The target was the endoribonuclease YbeY from Gemmatimonadota, and the binder was a nanobody.

Target sequence: MLMGVARRVLAWERAPAGSRVEITLLSAAAMRRLNRRATGRRGLTDVIAYALPQPDGRLVGDVYICPAAAARVARNGVGMNEELMRLAVHGTLHVLGYDHPESARRTRSAMWRLQERYVQRLVRSRR

Starting nanobody: QVQLQESGGGLVQAGGSLRLSCAASGRTSSLFLMGWYRQAPGKERELVATIFRFGYTHYADSVRGRFTIARDNAKNTVYLQMNSLNPEDTAVYYCNALSIDYLEGDLTEYWGQGTQVTVSS

Predicted starting complex, target first:
């Protein structure tokens, strides 16, 4: 499911052929550990994404998602599958070079609007 | 199941350079993050630098621009090139690695035994 989401976003964004995003699901404990070891920060985050542009122009990226953190957000009436899709879209857009503010204004950014359009497309295509 | 072996520590004059190596052996295929931490006497162990298997890096502010981390995935080895060393860099340097259990979504953490770096004035 989520690997297919990443592939669709890459295609919609016309990423160079051979570009790929790997998605890995981590427990809450594992995500805290990763965040601590990768950045020195404490605490739980719902997604971490890293990109490595290749010399030939392809993009390779890793996206790590914590379903337990996503479940906390999903309790506000959003389904768990939709929230996981949102995180996969979000992480893939970061691999593609999109960015947003860290503040509460994140949801007003151009990246957020693009993300939500793609999430809606994915939700509709499931039907 | 993974062993980490550090090498390259020693005594160096201020302004000098050292290169640390950490070779991983055993079941290394799931190692996705490796890095270096250090601990000076009387201080807590602190992050120095980390590198993901695809090459994304992170550095502590105190070493940014002076230290470079690199990874040779074919040899399962990570290197720390330390330039412009000063006495504040004196510490035991520890290699760290994270592997992932894809069935459980859990991480296993490995540490090396440490290698002493001493920078004299």
């Amino acid at each position: 499911m989520l690997m297919g989401v990443a592939r669709r976003v890459l295609a919609w964004e016309r990423a160079p052929a051979g570009s790929r995003v790997e998605i890995t699901l981590l427990s809450a404990a594992a995500m805290r550990r990763l965040n601590r070891r990768a950045t020195g920060r404490r605490g739980l985050t719902d997604v971490i994404a890293y990109a490595l542009p290749q010399p030939d122009g392809r993009l390779v990226g890793d996206v790590y998602i914590c379903p337990a953190a996503a479940a906390r957000v999903a309790r506000n009436g959003v389904g768990m599958n939709e929230e996981l899709m949102r995180l996969a879209v979000h992480g893939t857009l970061h691999v593609l070079g999109y960015d947003h503010p860290e503040s509460a204004r994140r949801t007003r950014s151009a990246m957020w609007r693009l993300q939500e359009r793609y999430v809606q497309r994915l939700v509709r295509s499931r039907r | 199941q993974v062993q980490l072996q550090e090498s390259g520590g020693g005594l160096v004059q201020a302004g000098g350079s050292l290169r640390l190596s950490c070779a991983a052996s055993g079941r290394t295929s799931s190692l996705f993050l490796m890095g270096w931490y250090r601990q000076a006497p009387g201080k807590e162990r602190e992050l120095v630098a980390t590198i993901f298997r695809f090459g994304y890096t992170h550095y502590a502010d105190s070493v940014r621009g002076r230290f470079t981390i690199a990874r040779d995935n074919a040899k399962n080895t990570v290197y720390l090139q330390m330039n412009s060393l000063n006495p504040e860099d004196t510490a035991v340097y520890y290699c760290n690695a994270l592997s992932i259990d894809y069935l459980e979504g859990d991480l296993t953490e490995y540490w090396g035994q440490g290698t002493q770096v001493t920078v004299s004035s």

The site on YbeY comprised a helical face bearing Ala30, Arg33, Leu34, Arg36, Arg37, Ala38 and Thr39, strands carrying Thr24 to Leu26, Tyr50 to Leu52 and Tyr64, and the loop residues Ser27 and Gly40. Numbering is sequential along each chain, with no antibody scheme applied. Each candidate carried mutations in the template, the best nanobody up to that point. All structures, and every gain, loss or tie, were computed rather than measured.

## Candidate 1

Mutating phenylalanine 52 to leucine, tyrosine 56 to alanine and aspartate 106 to glutamate was predicted to be strongly deleterious. In the template, both CDR2 rings lay against target Tyr50, and Asp106 in CDR3 hydrogen-bonded to target Ser27. The candidate could not be placed reliably, so the cause remained unresolved.

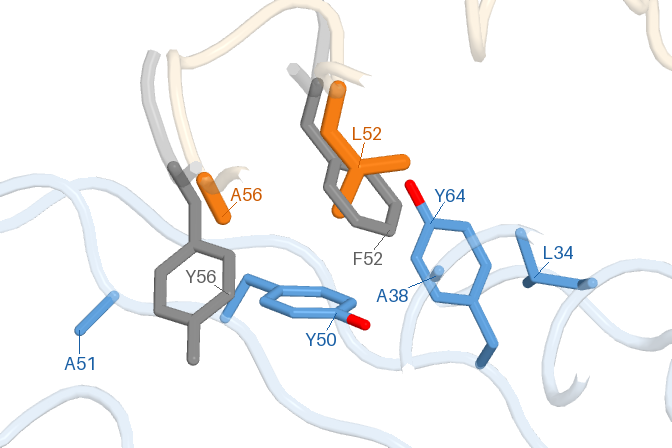
Phenylalanine 52 to leucine and tyrosine 56 to alanine near target Leu34, Ala38 and Tyr50, with old side chains gray, new ones orange and target residues blue. The close-ups each come from a single predicted structure, whose polar contacts are dashed; the description keeps to bonds found in a majority of the models.

## Candidate 2

With isoleucine 100 to valine and glutamate 104 to threonine, both in CDR3, the nanobody was predicted to bind more weakly. Ile100 had rested on target Thr24 and Leu26, whereas Glu104 had no lasting partner. No dependable model showed which change mattered.

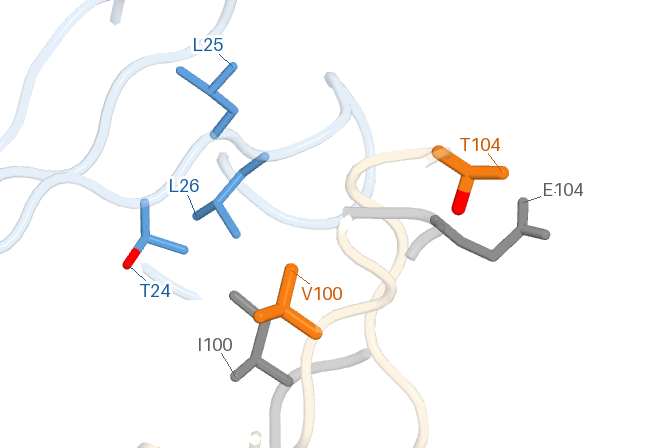
Isoleucine 100 to valine and glutamate 104 to threonine, with target Thr24, Leu25 and Leu26.

## Candidate 3

Arginine 53 to proline with histidine 58 to arginine was predicted to be deleterious. These CDR2 mutations removed a salt bridge to target Asp62 and a ring that hydrogen-bonded to the backbone of target Thr39. The new arrangement was uncertain.

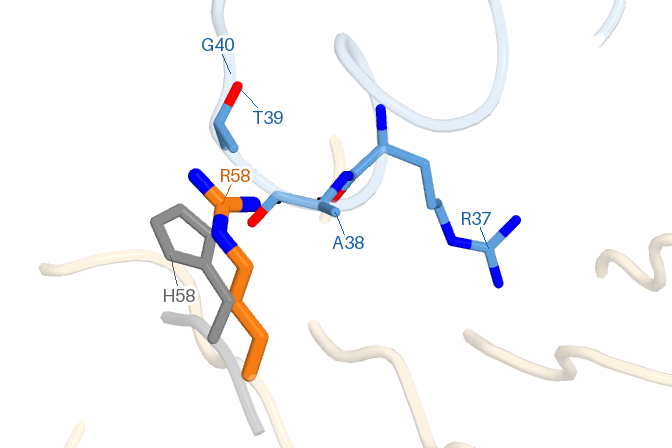
Histidine 58 to arginine beside target Ala38, Thr39 and Gly40.

## Candidate 4

A candidate combining phenylalanine 32 to valine, phenylalanine 54 to serine and glutamate 109 to aspartate was predicted to bind more tightly, and became the template. Val32 in CDR1 kept target Tyr64 but lost Leu34, while Ser54 kept target Leu52 but lost Val60 and Asp62. Asp109 retained the salt bridge to target Arg37, though not to Arg33, and binder Asn96 gained a hydrogen bond to Arg37. Smaller side chains may have let the loops settle better, but none could be credited individually.

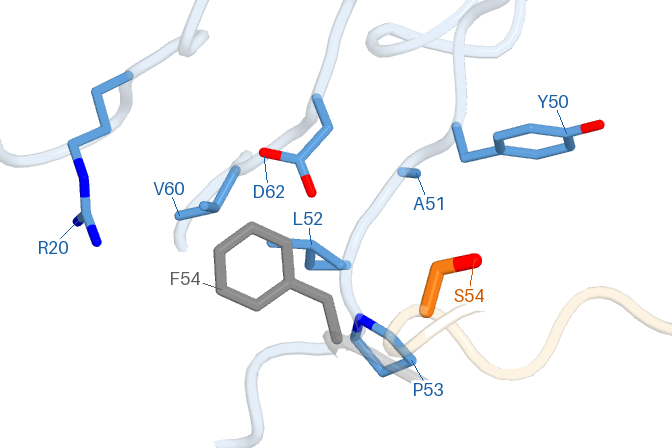
Phenylalanine 54 to serine near target Leu52, Val60 and Asp62.

## Candidate 5

Phenylalanine 52 to valine, tyrosine 56 to tryptophan and histidine 58 to valine were together predicted to weaken binding. Val52 and Trp56 still met target Tyr50, but Val52 fell short of Leu34 and Ala38. Val58 lost target Gly40 and, lacking a polar side chain, the hydrogen bond to the Thr39 backbone, a plausible part of the cost.

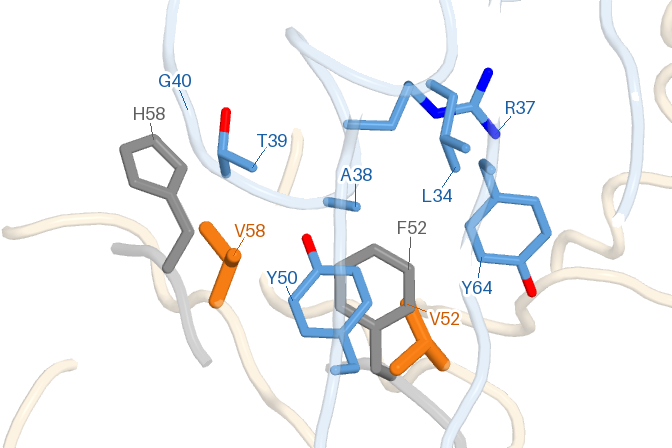
Histidine 58 to valine and phenylalanine 52 to valine, with target Leu34, Ala38, Thr39 and Tyr50.

## Candidate 6

Tyrosine 56 to phenylalanine, glycine 105 to aspartate and aspartate 109 to serine were predicted to be deleterious in combination. Phe56 preserved the contact with target Tyr50, and Asp105 kept its backbone pairing with target Ser27, although other hydrogen bonding to Ser27 disappeared. Uncharged Ser109 only grazed target Arg37, and binder Asn96 also lost its bond there. These losses apparently outweighed new framework contacts along target Arg37 to Thr39.

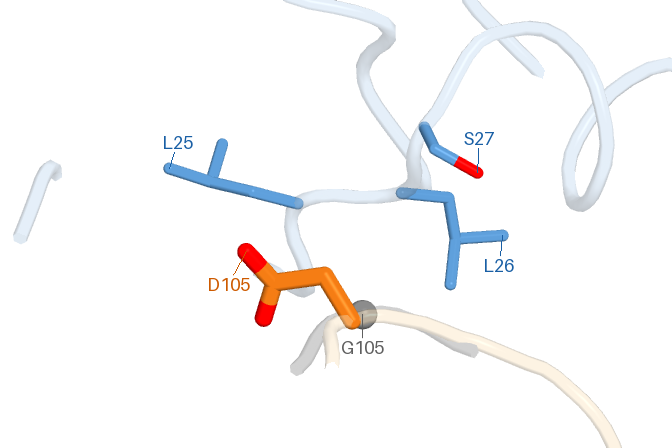
Glycine 105 to aspartate beside target Leu25, Leu26 and Ser27.

## Candidate 7

After leucine 33 to lysine, phenylalanine 52 to tyrosine and serine 54 to glycine, the nanobody was predicted to bind much more weakly. Leu33 had lain against target Arg37, where a lysine might be repelled, and Ser54 had touched target Leu52. Without a trustworthy model, repulsion remained conjecture.

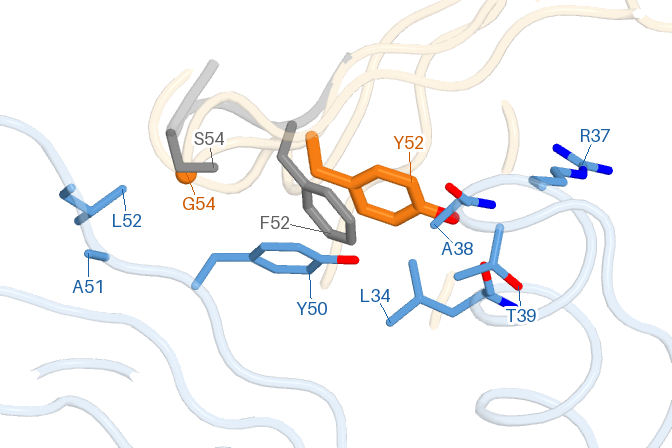
Phenylalanine 52 to tyrosine and serine 54 to glycine, overlaid on the template's pose near target Ala38, Tyr50 and Leu52.

## Candidate 8

Phenylalanine 52 to tyrosine, paired with leucine 98 to valine, was predicted to be strongly deleterious and yielded no reliable placement. Phe52 had sat among target Leu34, Ala38 and Tyr50, where an added hydroxyl might not fit. Shortening Leu98, which leaned on target Arg37, could equally have contributed.

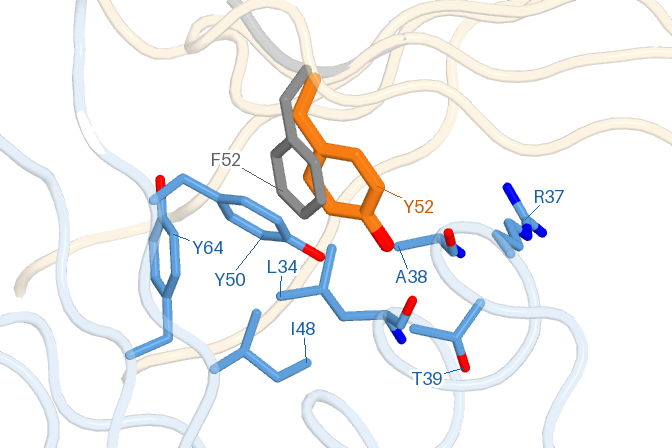
Phenylalanine 52 to tyrosine, overlaid on the template's pose among target Leu34, Ala38 and Tyr50.

## Candidate 9

Phenylalanine 52 to asparagine, on its own, was predicted to be beneficial and was carried forward. Asn52 kept target Tyr50 and gave up Leu34 and Ala38. Binder Val32 now reached Leu34, while Asp106 lost its bond to target Ser27. The ring was evidently dispensable, and a compact polar group may have suited this spot. Size alone was not a secure explanation, since leucine and valine had appeared in unfavorable combinations.

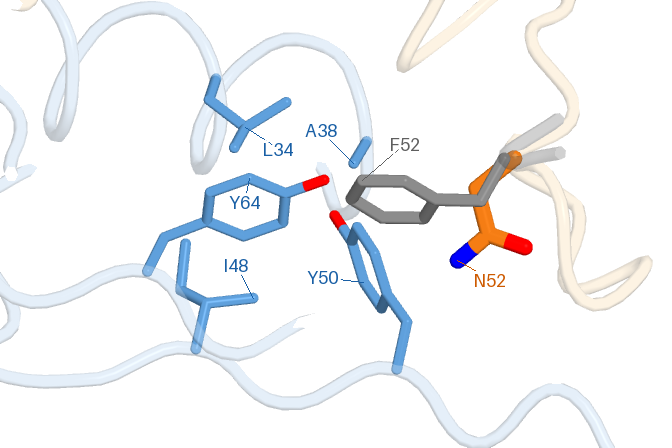
Phenylalanine 52 to asparagine near target Leu34, Ala38 and Tyr50.

## Candidate 10

Predicted binding fell steeply with leucine 33 to valine and tyrosine 102 to histidine. Leu33 had covered target Arg37 and Ala38, and Tyr102 had rested on target Thr24. Both replacements offered less nonpolar surface, though the model was too uncertain to confirm lost packing.

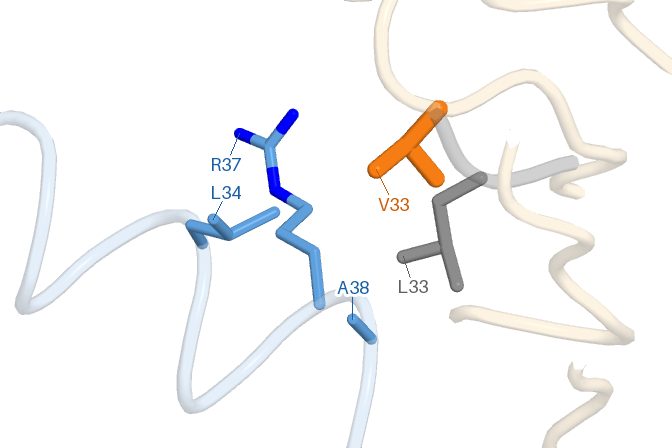
Leucine 33 to valine beside target Leu34, Arg37 and Ala38.

## Candidate 11

The single mutation arginine 53 to tyrosine was predicted to be deleterious. Arg53 had packed against target Leu52 and formed a salt bridge with Asp62, whereas the tyrosine found no stable partner. Binder Val32 also lost target Leu34. The rigid ring perhaps fitted less well than a flexible chain.

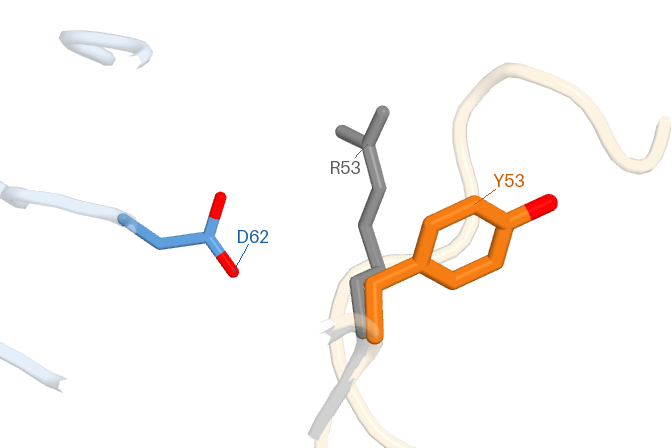
Arginine 53 to tyrosine near target Asp62, with the template overlaid on the new pose.

## Candidate 12

Serine 54 to asparagine was predicted to be neutral, and the template stood. Ser54 had hydrogen-bonded to the backbone of target Ala51. Asn54 instead bonded to target Asp62 and touched Tyr50 and Leu52, while binder Tyr56 took over the Ala51 bond. One polar arrangement seemed to substitute for another.

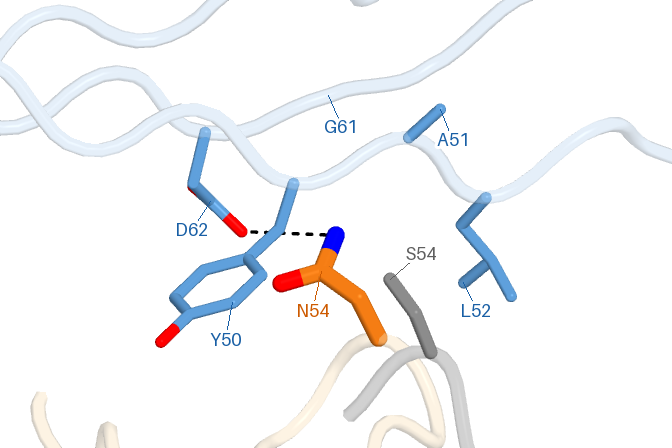
Serine 54 to asparagine among target Tyr50, Ala51, Leu52 and Asp62.

## Candidate 13

Arginine 53 to glutamate left predicted binding about unchanged and was not retained. Glu53 still packed against target Leu52, but brought a like charge close to Asp62. Tolerance of this reversal suggested that the salt bridge contributed little, and that the packing, which tyrosine had lost, mattered more.

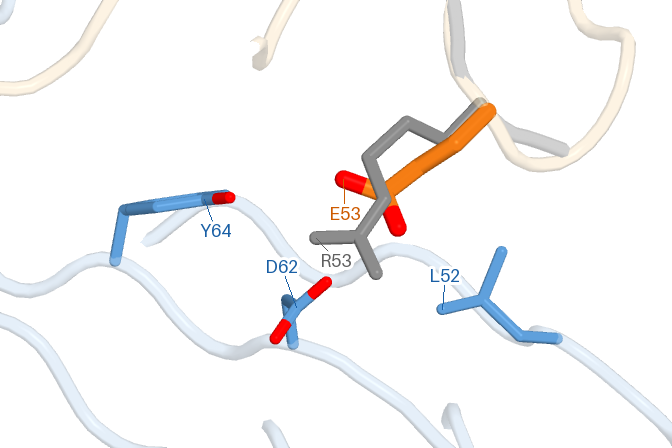
Arginine 53 to glutamate near target Leu52, Asp62 and Tyr64.

## Candidate 14

Leucine 33 to aspartate, histidine 58 to glutamine and glycine 105 to isoleucine gave a nanobody predicted to bind far more weakly. The original residues had engaged target Arg37 and Ala38, the stretch from Ala38 to Gly40, and Ser27, respectively. Burying a charge at position 33 could have been costly, but no credible structure emerged to test this.

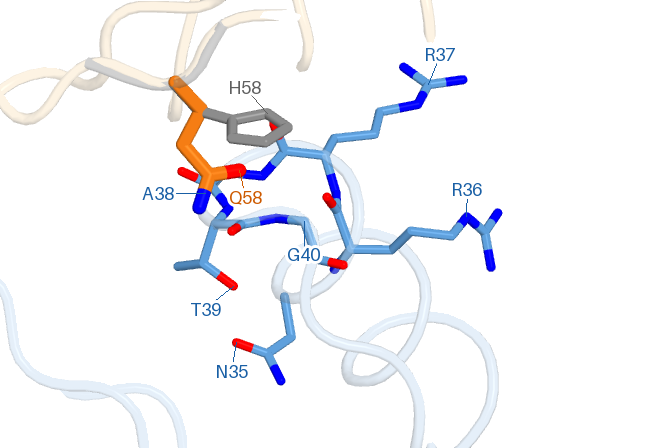
Histidine 58 to glutamine, overlaid on the template's pose beside target Ala38, Thr39 and Gly40.

## Candidate 15

Valine 32 to phenylalanine, tyrosine 102 to arginine and leucine 107 to histidine were predicted to be highly deleterious together. Val32 had contacted target Leu34 and Tyr64, Tyr102 target Thr24, and Leu107 target Ala30, Arg33 and Leu34. Polar histidine may have matched that largely nonpolar helical patch poorly, although the candidate's placement was uncertain.

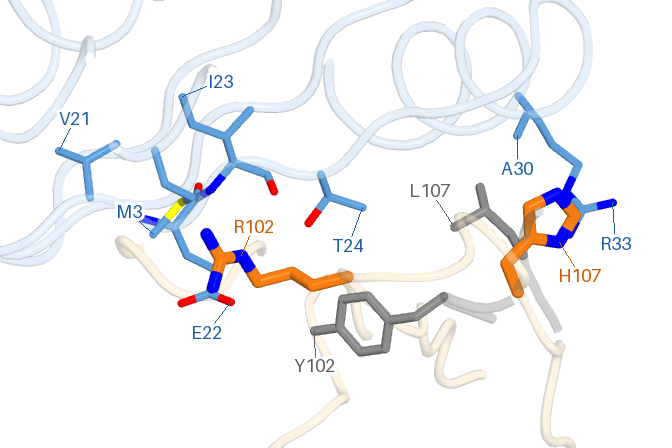
Leucine 107 to histidine and tyrosine 102 to arginine, overlaid on the template's pose near target Thr24, Ala30 and Arg33.

## Candidate 16

With arginine 53 to proline and isoleucine 100 to valine, the nanobody was predicted to bind more tightly and became the template. Pro53 exchanged target Leu52 and Asp62 for packing on Tyr50. Ile100 had lain against target Tyr64, whereas Val100 only brushed Thr24, Leu26 and Tyr64. Binder Val32 gained a backbone hydrogen bond to target Tyr50 and Leu33 reached target Leu34, though Asn96 lost its bond to target Arg37. Both mutations had appeared in unfavorable candidates, so their value probably depended on the accompanying residues.

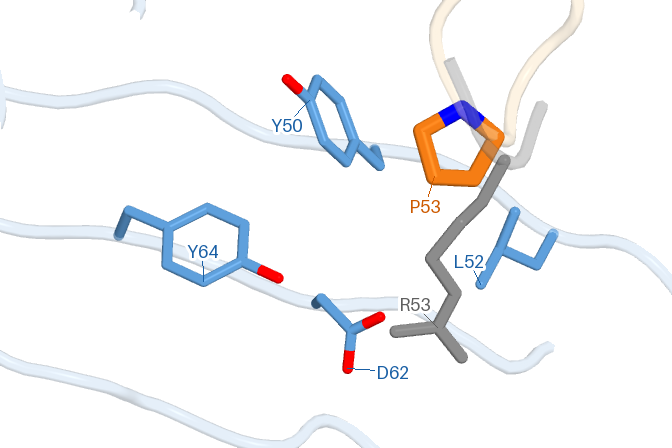
Arginine 53 to proline near target Tyr50, Leu52 and Asp62.

## Candidate 17

Proline 53 to leucine, tyrosine 102 to arginine and glycine 105 to tyrosine were jointly predicted to be deleterious. Leu53 left target Tyr50 and scarcely reached Asp62, Arg102 lost target Thr24, and binder Val32 lost target Leu34 and Tyr50. Tyr105 kept the backbone bonds to target Ser27 and added packing on Leu25, Leu26, Ser27 and Pro67, apparently without compensating.

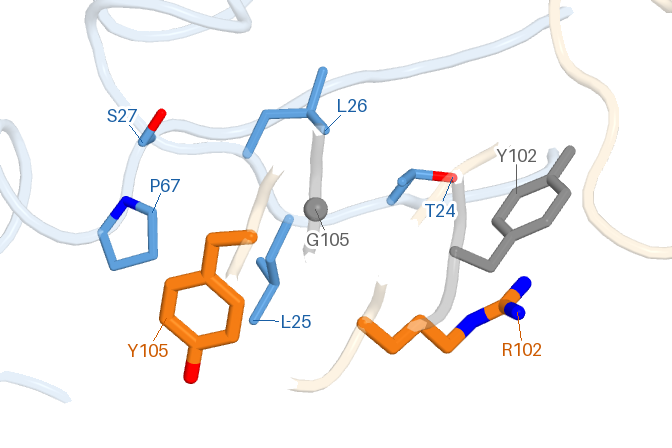
Glycine 105 to tyrosine and tyrosine 102 to arginine near target Thr24, Leu26, Ser27 and Pro67.

## Recognition of YbeY

Candidate 16 was the best overall, with a confidently modelled interface, and was predicted to bind far more tightly than the starting nanobody. It carried the new residues Val32, Asn52, Pro53, Ser54, Val100 and Asp109.

Final nanobody: QVQLQESGGGLVQAGGSLRLSCAASGRTSSLVLMGWYRQAPGKERELVATINPSGYTHYADSVRGRFTIARDNAKNTVYLQMNSLNPEDTAVYYCNALSVDYLEGDLTDYWGQGTQVTVSS

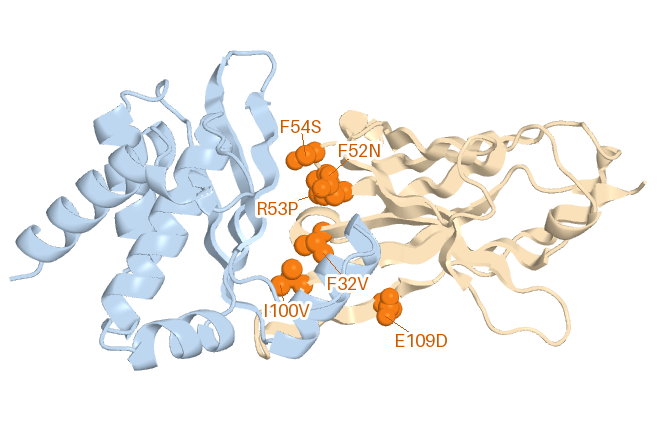
The final complex, with the target pale blue, the binder pale orange and side chains differing from the start as orange spheres.

Along the target helix, the predictions favored aliphatic side chains at binder positions 32, 33, 98 and 107, covering Leu34 and the stems of Arg33 and Arg37. Binder Asp106 and Asp109 complemented those arginines' charges, and His58 covered target Ala38 to Gly40. At the strands, they favored compact CDR2 residues: asparagine 52 and proline 53 against target Tyr50, and serine at 54 bonding to the target Ala51 backbone, with asparagine comparable there on an earlier template. Binder Tyr102 rested on target Thr24, and the Gly105 backbone paired with target Ser27. A salt bridge to target Asp62 appeared unnecessary.

The predictions argued against aromatic rings at binder positions 52 and 53. More tentatively, because these changes came only in combinations, they disfavored charge at 33, a polar side chain at 107, loss of the acid at 109, and replacement of His58, Tyr102 or Gly105.